A lysine on a loop of the target formed the most distinctive feature of the site, held between acidic side chains from both chains of an antibody Fv. The target was the PUA domain of human eukaryotic translation initiation factor 2D.

Target sequence: LPTFTTWPLVLEKLVGGADLMLPGLVMPPAGLPQVQKGDLCAISLVGNRAPVAIGVAAMSTAEMLTSGLKGRGFSVLHTYQ

Starting Fv: VH: EVQLVQSGAEVKKPGESLKISCKGSGYTFTDSWIGWVRQMPGKGLEWMGIIFVYYSQTRYSPSFQGQVTISADKSITTAYLQWSSLKASDTAMYYCARLDGESDVSDFDLWGQGTLVTVSS VL: DIVMTQTPLSSPVTLGQPASISCRSSQSLVDNDGDYDLSWLQQRPGQPPRLLIYEASNRFSGVPDRFSGSGAGTDFTLKISRVEAEDVGVYYCMQEYHLPYTFGGGTKVEIK

Here is the predicted structure of the unmutated complex.
Amino acid sequence: LPTFTTWPLVLEKLVGGADLMLPGLVMPPAGLPQVQKGDLCAISLVGNRAPVAIGVAAMSTAEMLTSGLKGRGFSVLHTYQ
Amino acid sequence: EVQLVQSGAEVKKPGESLKISCKGSGYTFTDSWIGWVRQMPGKGLEWMGIIFVYYSQTRYSPSFQGQVTISADKSITTAYLQWSSLKASDTAMYYCARLDGESDVSDFDLWGQGTLVTVSS
Amino acid sequence: DIVMTQTPLSSPVTLGQPASISCRSSQSLVDNDGDYDLSWLQQRPGQPPRLLIYEASNRFSGVPDRFSGSGAGTDFTLKISRVEAEDVGVYYCMQEYHLPYTFGGGTKVEIK
């Protein structure tokens, strides 16, 4: 799956039932995976390739890059506790 | 305490270079963005750009693209705003502000005290 | 770029009376989560800006309840129910919906 990255403290919010919001998305130098709204994605912590959650992209990669760092990036379907 | 502390006021001449600083303390600096805002004398606020500190990824306002350099040194929890050649029109107050990626508010909730830059011949 | 139009430019107010500040955006500020990406900042004389209201209507921590934000779509309002001497300053709306971030032109609140 296309894999996006977040912070350890954000994972605590995801486990509590929150979706992944754009401010919690790590923006790596290699760029973001290319996705469309509705695509199934994995979410991992920075520095760890193993997924900690599965979600659905709520917007495209192009939209993520032009947004004002607001709004929902992913609807979280499941977290691996 | 959580704060952003900016470097002191500067008096410069046109053509000189300048690098001003914004030091964050009391929070996880690398998990945030630092934005820079200009306020010309007697004028409103203008967003200049923002840096994602962890990877030093920058986004500039089109009005400031190529005019300034925004950077960060995460080892000393400091962001920078830099000019290679100052103009008199760069005379302004410059603020840094934090957008915290881990905060429930997710807004510019912390502002530096400002750095006054005066450029005159 | 999203243009933010703020009115009035100046709001002289008698102590204890209400003040109302309008901000209009050139396009809708509703994000895909249903939040309005509009903030209100206060800048007291000689001080940096400070966050008052985020997401159009949420008071930031430590902001007195005499400050309230409202609005939707393109039309937003900041209200001060009873102006105090410490409320003197310039108020800015700021959109965070789309880069580049943009501000309203500011509204000066002063005691008459």
């Amino acid at each position: 799956l296309p894999t996006f990255t977040t912070w350890p403290l954000v994972l605590e919010k995801l486990v509590g039932g929150a979706d992944l919001m754009l401010p919690g998305l790590v923006m790596p130098p290699a760029g973001l995976p290319q996705v469309q709204k509705g695509d199934l994605c994995a979410i991992s912590l920075v520095g760890n390739r193993a997924p900690v959650a599965i979600g659905v992209a709520a917007m495209s990669t192009a939209e993520m890059l032009t947004s004002g760092l607001k709004g929902r990036g992913f609807s979280v379907l499941h977290t691996y506790q | 305490e959580v704060q952003l502390v900016q470097s002191g006021a500067e008096v410069k001449k046109p053509g000189e270079s300048l690098k001003i600083s914004c030091k964050g303390s009391g929070y996880t600096f690398t998990d945030s963005w630092i934005g820079w805002v200009r306020q010309m004398p007697g004028k409103g606020l203008e967003w200049m750009g923002i840096i994602f500190v962890y990877y030093s990824q920058t986004r500039y306002s089109p009005s400031f693209q190529g005019q300034v350099t925004i950077s960060a040194d995460k080892s000393i929890t400091t962001a920078y705003l830099q000019w290679s050649s100052l103009k008199a029109s760069d005379t302004a107050m410059y603020y840094c502000a934090r957008l915290d990626g881990e905060s429930d508010v997710s807004d510019f909730d912390l502002w530096g005290q400002g750095t006054l830059v005066t450029v005159s011949s | 770029d999203i243009v933010m139009t703020q009115t009035p430019l100046s709001s002289p107010v008698t102590l204890g009376q209400p003040a109302s500040i309008s901000c209009r955006s050139s396009q809708s500020l509703v994000d895909n989560d249903g939040d309005y990406d509009l903030s209100w900042l206060q800048q007291r004389p000689g001080q940096p800006p400070r966050l008052l209201i985020y997401e159009a209507s949420n008071r930031f921590s430590g902001v007195p309840d005499r400050f309230s934000g409202s609005g939707a779509g393109t039309d937003f309002t900041l209200k001060i129910s009873r102006v105090e001497a410490e409320d003197v300053g310039v108020y800015y709306c700021m959109q965070e919906y789309h880069l580049p971030y943009t501000f309203g032109g500011g509204t000066k609140v002063e005691i008459k």

Numbering runs sequentially along each chain, not by an antibody scheme, and residues without a VH or VL label belong to the target. All structures were predicted, and every effect came from comparing computed interfaces rather than from measurement.

At the start, that lysine, K70, formed salt bridges with VH D107 and VL E96. CDR-L3 followed the neighboring backbone at T66 and G68, while aromatic residues of CDR-H2 covered W7, V46 and the stretch from V26 to P29. Each step mutated the incumbent, the best design so far.

## Step 1: VL H98R

VL H98, in CDR-L3, only grazed T66, S67 and G68. Replacing it with arginine left the ranking essentially unchanged, and the starting design remained the incumbent. The arginine was just as loosely engaged, suggesting that this side chain contributed little.

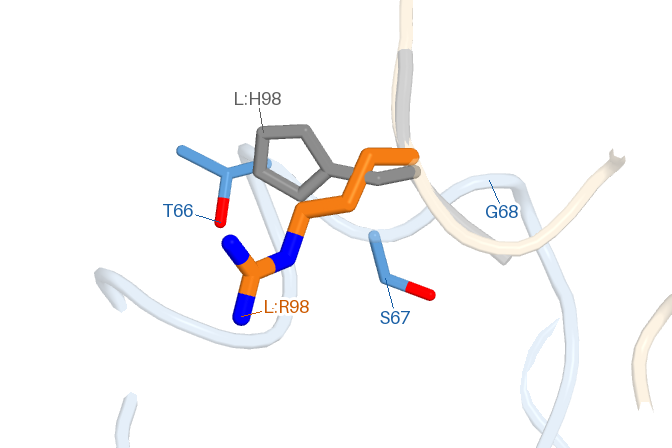
VL H98R beside T66, S67 and G68, with the old side chain gray, the new one orange and target residues blue. Dashes in these pictures mark polar contacts in a single prediction; the text follows the consensus of the predictions, so the two can differ.

## Step 2: VL L99K

Lysine replaced VL L99, which rested on G68 and shared a backbone hydrogen bond with T66. The variant scored level with the incumbent and was not kept. Lysine traded the G68 packing for a hydrogen bond to the S67 backbone. The T66 bond survived, probably because it required no particular side chain.

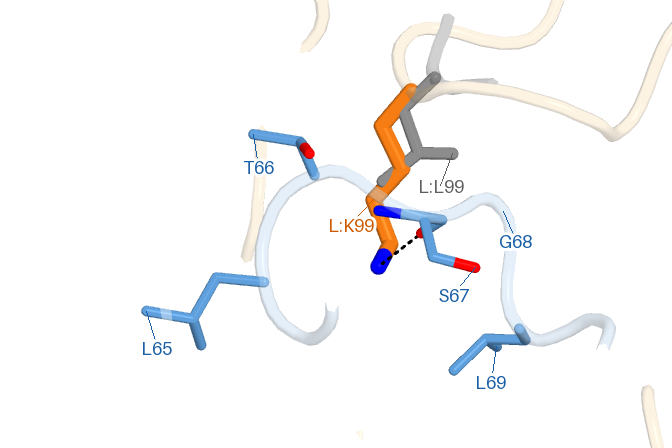
VL L99K along the target segment from L65 to L69.

## Step 3: VH D31Y, VL H98R, VL Y101A

VL H98R returned alongside mutations of VH D31, which touched W7 from CDR-H1, and VL Y101, which lay against G68 and bonded to its backbone. Predicted binding was about the same, so the incumbent stayed. VH Y31 reached both W7 and P8, whereas VL A101 made no lasting contact. A gain may have offset a loss.

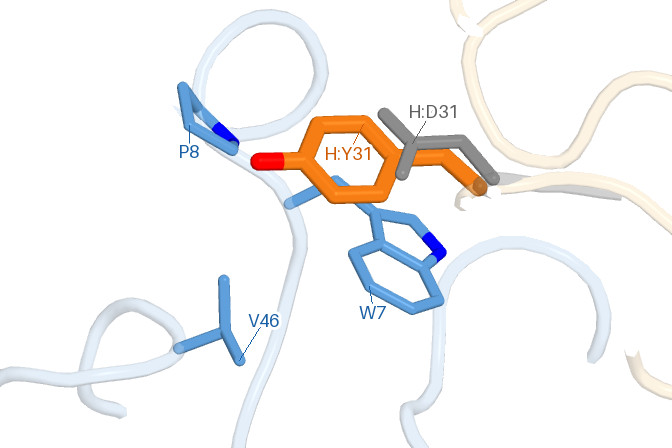
VH D31Y near W7, P8 and V46.

## Step 4: VH D104W

In CDR-H3, VH D104 formed a salt bridge with K13. Tryptophan there ranked neither better nor worse and was set aside. Its ring lay against K13, A18 and M21, so nonpolar contact apparently made up for the missing charge pair.

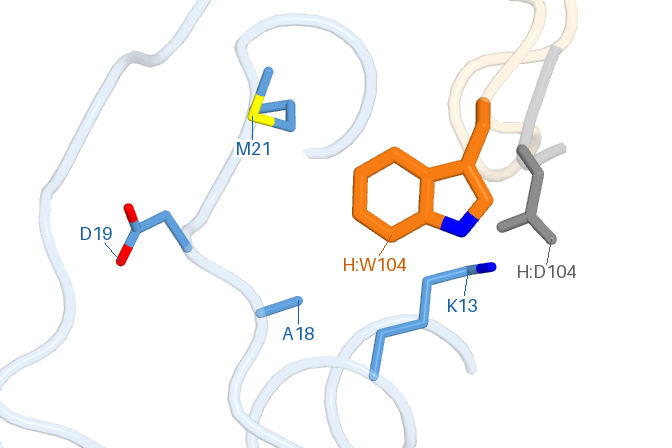
VH D104W among K13, A18, D19 and M21.

## Step 5: VH Y54H, VL D33Y, VL Y101F

Before these mutations, VH Y54 covered W7 and V46, VL D33 touched M21 and paired with R72, and VL Y101 bonded to the G68 backbone. The combination matched the incumbent in silico without displacing it. Histidine kept the same partners, VL Y33 retained only M21, and phenylalanine met G68 and L69 without a hydrogen bond. Neither that bond nor the R72 salt bridge seemed indispensable in this setting.

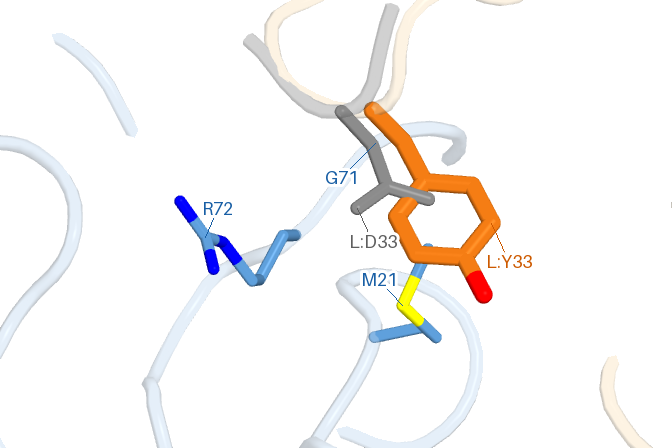
VL D33Y beside M21, G71 and R72.

## Step 6: VH F52W, VL N32E, VL E96T

VH F52 sat against W7, V26 and M27, VL N32 bonded to the backbones of A58 and R72, and VL E96 paired with K70. Mutating them together was computed to be unfavorable, and the incumbent stood.

Tryptophan added packing and a hydrogen bond at L25. VL E32 found K37 but also approached the like charge of E63, while threonine offered K70 only a hydrogen bond. Repulsion and poorer charge pairing were plausible causes, though neither was isolated.

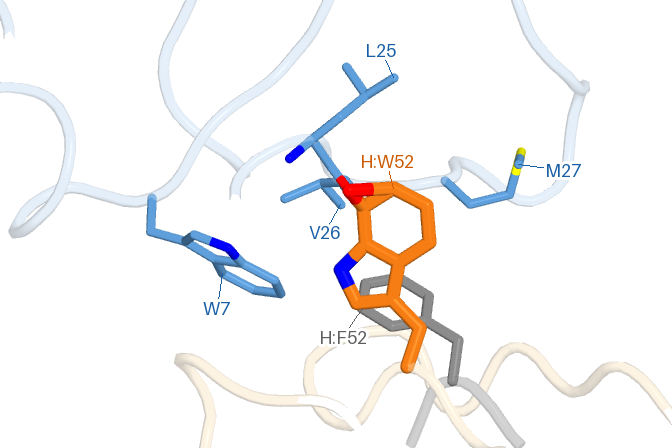
VH F52W with W7, L25, V26 and M27.

## Step 7: VL Y97T

VL Y97 held G68 through a bond between their backbones. With threonine in its place, the design scored about the same and was not adopted. The bond persisted, consistent with this part of CDR-L3 working through its main chain.

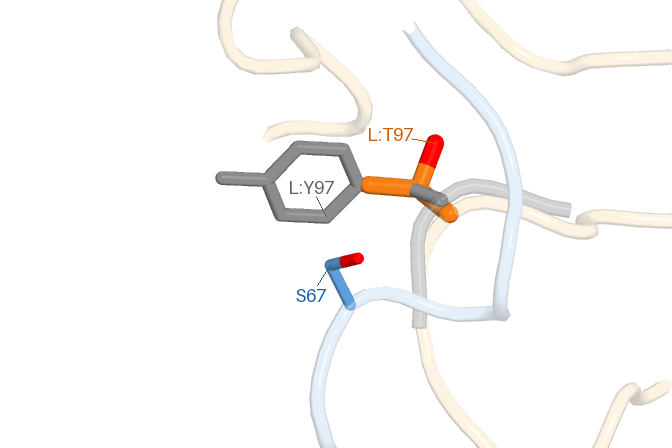
VL Y97T next to S67.

## Step 8: VH D104Q

VH D104, the partner of K13, was now changed to glutamine. Predicted binding was stronger, and the variant became the incumbent.

Glutamine gave up the salt bridge but settled against V10 and M21 and hydrogen-bonded to the backbones of D19 and M21. Aspartate had supplied charge and tryptophan had supplied packing. Glutamine probably did better because it combined packing with an amide able to satisfy exposed backbone groups.

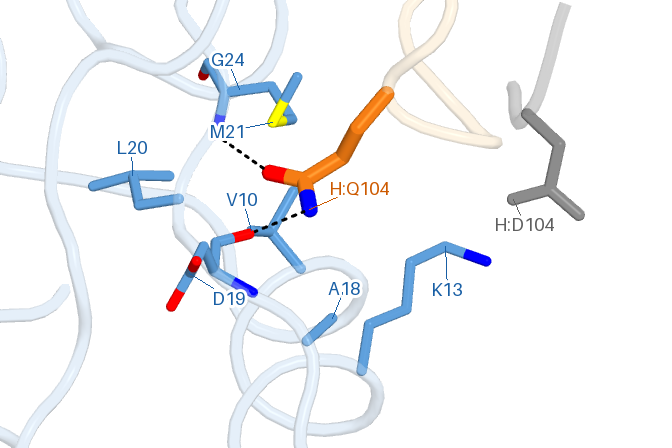
VH D104Q amid V10, K13, A18 to M21 and G24, with the old binder superimposed on the new pose.

## Step 9: VH Q57E

In the new incumbent, VH Q57 of CDR-H2 bonded to the P28 backbone. Glutamate ranked slightly worse and was dropped. It merely brushed M27, P28 and P29. The small cost fitted simple chemistry, since a carboxylate cannot donate a hydrogen bond to a backbone carbonyl as an amide can.

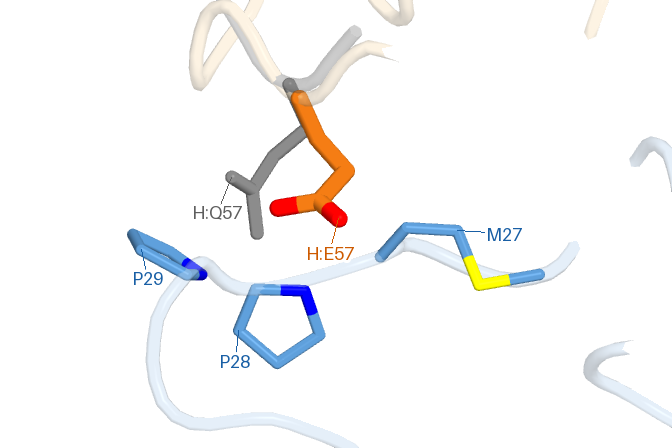
VH Q57E alongside M27, P28 and P29.

## Step 10: VL N32W, VL D33F, VL E96T

Aromatic residues replaced VL N32 and VL D33, the CDR-L1 partners of R72, while threonine replaced VL E96 at K70. The design scored far below the incumbent and was discarded.

The Fv could not be placed reliably on the target, so no new contacts could explain the result. Removing acids from beside both K70 and R72 may have been too much, or the rings may not have fitted. As in step 6, the effects at VL positions 32 and 96 could not be separated.

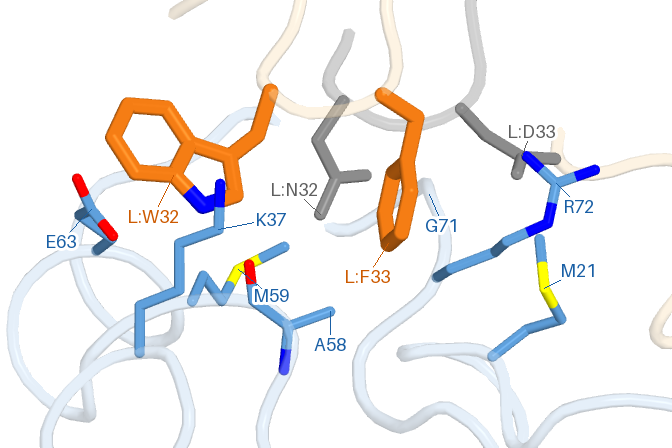
VL N32W and VL D33F with M21, K37, A58, M59, E63, G71 and R72.

## Step 11: VH Y54V, VH L99M, VH S106W

VH Y54 covered W7 and V46, and VH L99 touched L69. The small VH S106 lay against P23 and formed hydrogen bonds with L69 and K70. The triple mutant underperformed by a wide margin in silico and went no further.

Valine and methionine scarcely reached the target. Tryptophan spread over W7, V10, P23 and G24, while VH F52 lost W7 and V26, and VH Q104 lost its bond to D19. The bulky ring may have displaced its neighbors, although lost packing at the other mutated positions could also have been responsible.

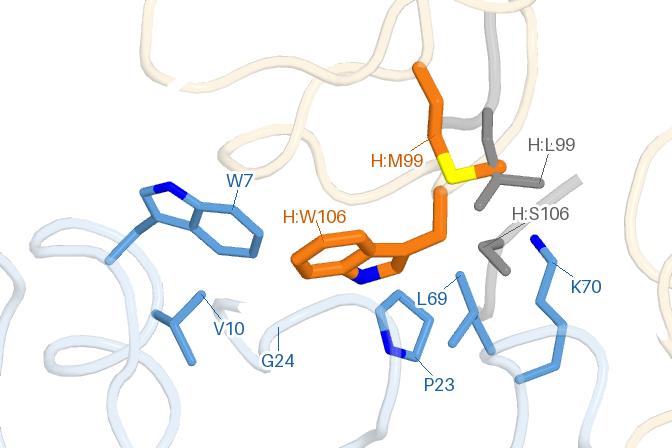
VH S106W and VH L99M with W7, V10, P23, G24, L69 and K70.

## Step 12: VH D31Y, VH F52E, VL D37Y

These mutations altered VH D31 at W7, VH F52 at W7, V26 and M27, and VL D37 of CDR-L1 at K70. The set was computed to be favorable, and all three joined VH D104Q in the incumbent.

VH Y31 covered W7 and P8. VH E52 stayed against W7 and bonded to the M27 backbone, while VL Y37 lay along K70 and G71 and bonded to the G71 backbone. Broader packing and new bonds to the target's main chain probably helped, but no single mutation could be credited.

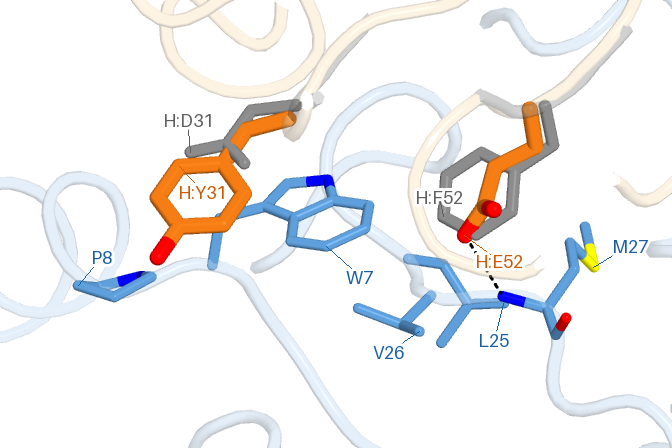
VH F52E and VH D31Y around W7, P8 and L25 to M27.

## Step 13: VH Y31D, VH L99V, VH E102D

Shorter side chains replaced VH Y31 on W7 and P8, VH L99 on L69, and VH E102 on W7 and L9. The ranking hardly moved, and the incumbent was retained. VH D31 lost P8, valine lost L69, and VH D102 lost W7. Contacts gained elsewhere, including VH R59 against L69 and a bond from VH W33 to the P23 backbone, may have compensated.

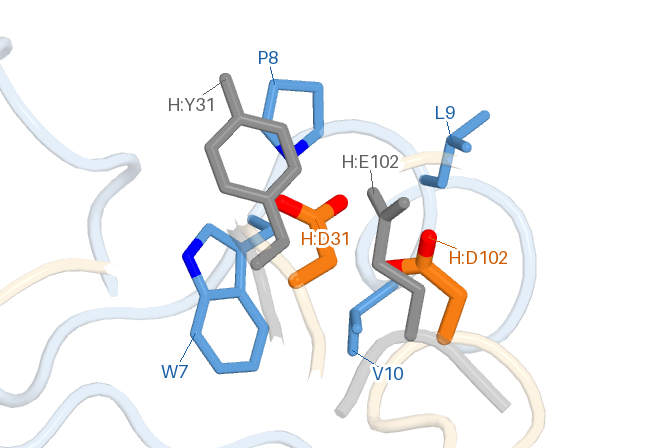
VH E102D and VH Y31D beside W7, P8, L9 and V10.

## Step 14: VH S103E, VL E96D, VL H98R

VH S103 of CDR-H3 lay at the edge of contact with K13, VL E96 paired with K70, and VL H98 skimmed T66 to G68. Mutated together, they gave a design that scored above the incumbent and replaced it.

VH E103 formed a salt bridge with K13, restoring a pairing given up in step 8 from a neighboring position. VL D96 preserved the bridge to K70, and VL R98 remained peripheral. The new charge pair was the likeliest contributor, though it was not tested alone.

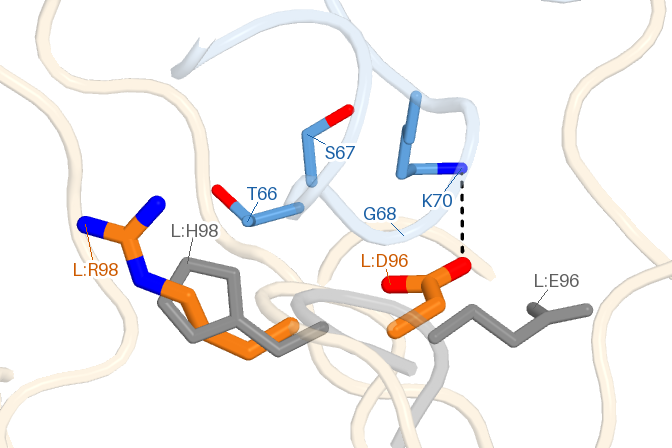
VL E96D and VL H98R near T66, S67, G68 and K70.

## Step 15: VH R59M

Methionine replaced VH R59 of CDR-H2, which leaned on L65 and bonded to its backbone. Predicted binding was practically unchanged, and the mutation was not carried forward. Methionine turned to L69 instead, apparently an even exchange of a polar contact for a nonpolar one.

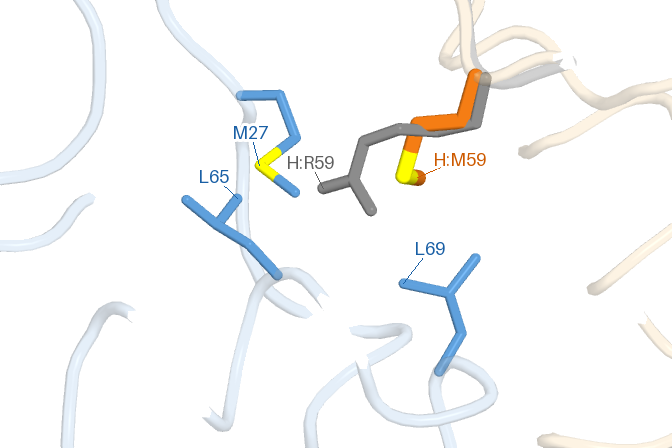
VH R59M with M27, L65 and L69.

## What the target wanted

The best design came from step 14 and ranked far better than the start, with a confidently predicted interface. It carried VH D31Y, VH F52E, VH S103E, VH D104Q, VL D37Y, VL E96D and VL H98R.

Final Fv: VH: EVQLVQSGAEVKKPGESLKISCKGSGYTFTYSWIGWVRQMPGKGLEWMGIIEVYYSQTRYSPSFQGQVTISADKSITTAYLQWSSLKASDTAMYYCARLDGEEQVSDFDLWGQGTLVTVSS VL: DIVMTQTPLSSPVTLGQPASISCRSSQSLVDNDGDYYLSWLQQRPGQPPRLLIYEASNRFSGVPDRFSGSGAGTDFTLKISRVEAEDVGVYYCMQDYRLPYTFGGGTKVEIK

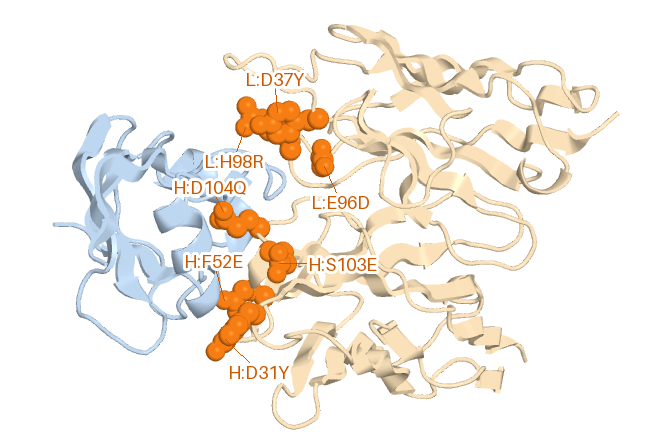
The final complex, with the target pale blue, the binder pale orange and side chains that differ from the start as orange spheres.

The predictions favored acidic partners for the target's basic residues: VH D107, VL E55 and VL D96 around K70, and VH E103 at K13. They also favored side chains that packed while bonding to exposed backbone. VH Q104 at D19 and M21 was the clearest example, and VH E52 at M27 fitted the pattern. Aromatic residues at VH positions 31, 33, 54 and 55 covered the nonpolar surface around W7, V26 to P29 and L69. VL positions 97 and 99 held G68 and T66 through the main chain and tolerated the side chains tried.

The predictions slightly disfavored an acid in place of the amide at VH 57. They more clearly disfavored removing the acid at VL 96 while replacing VL N32, and strongly disfavored a bulky VH 106 combined with reduced packing at VH 54 and VH 99. Those last cautions applied to combinations whose members were never tested singly.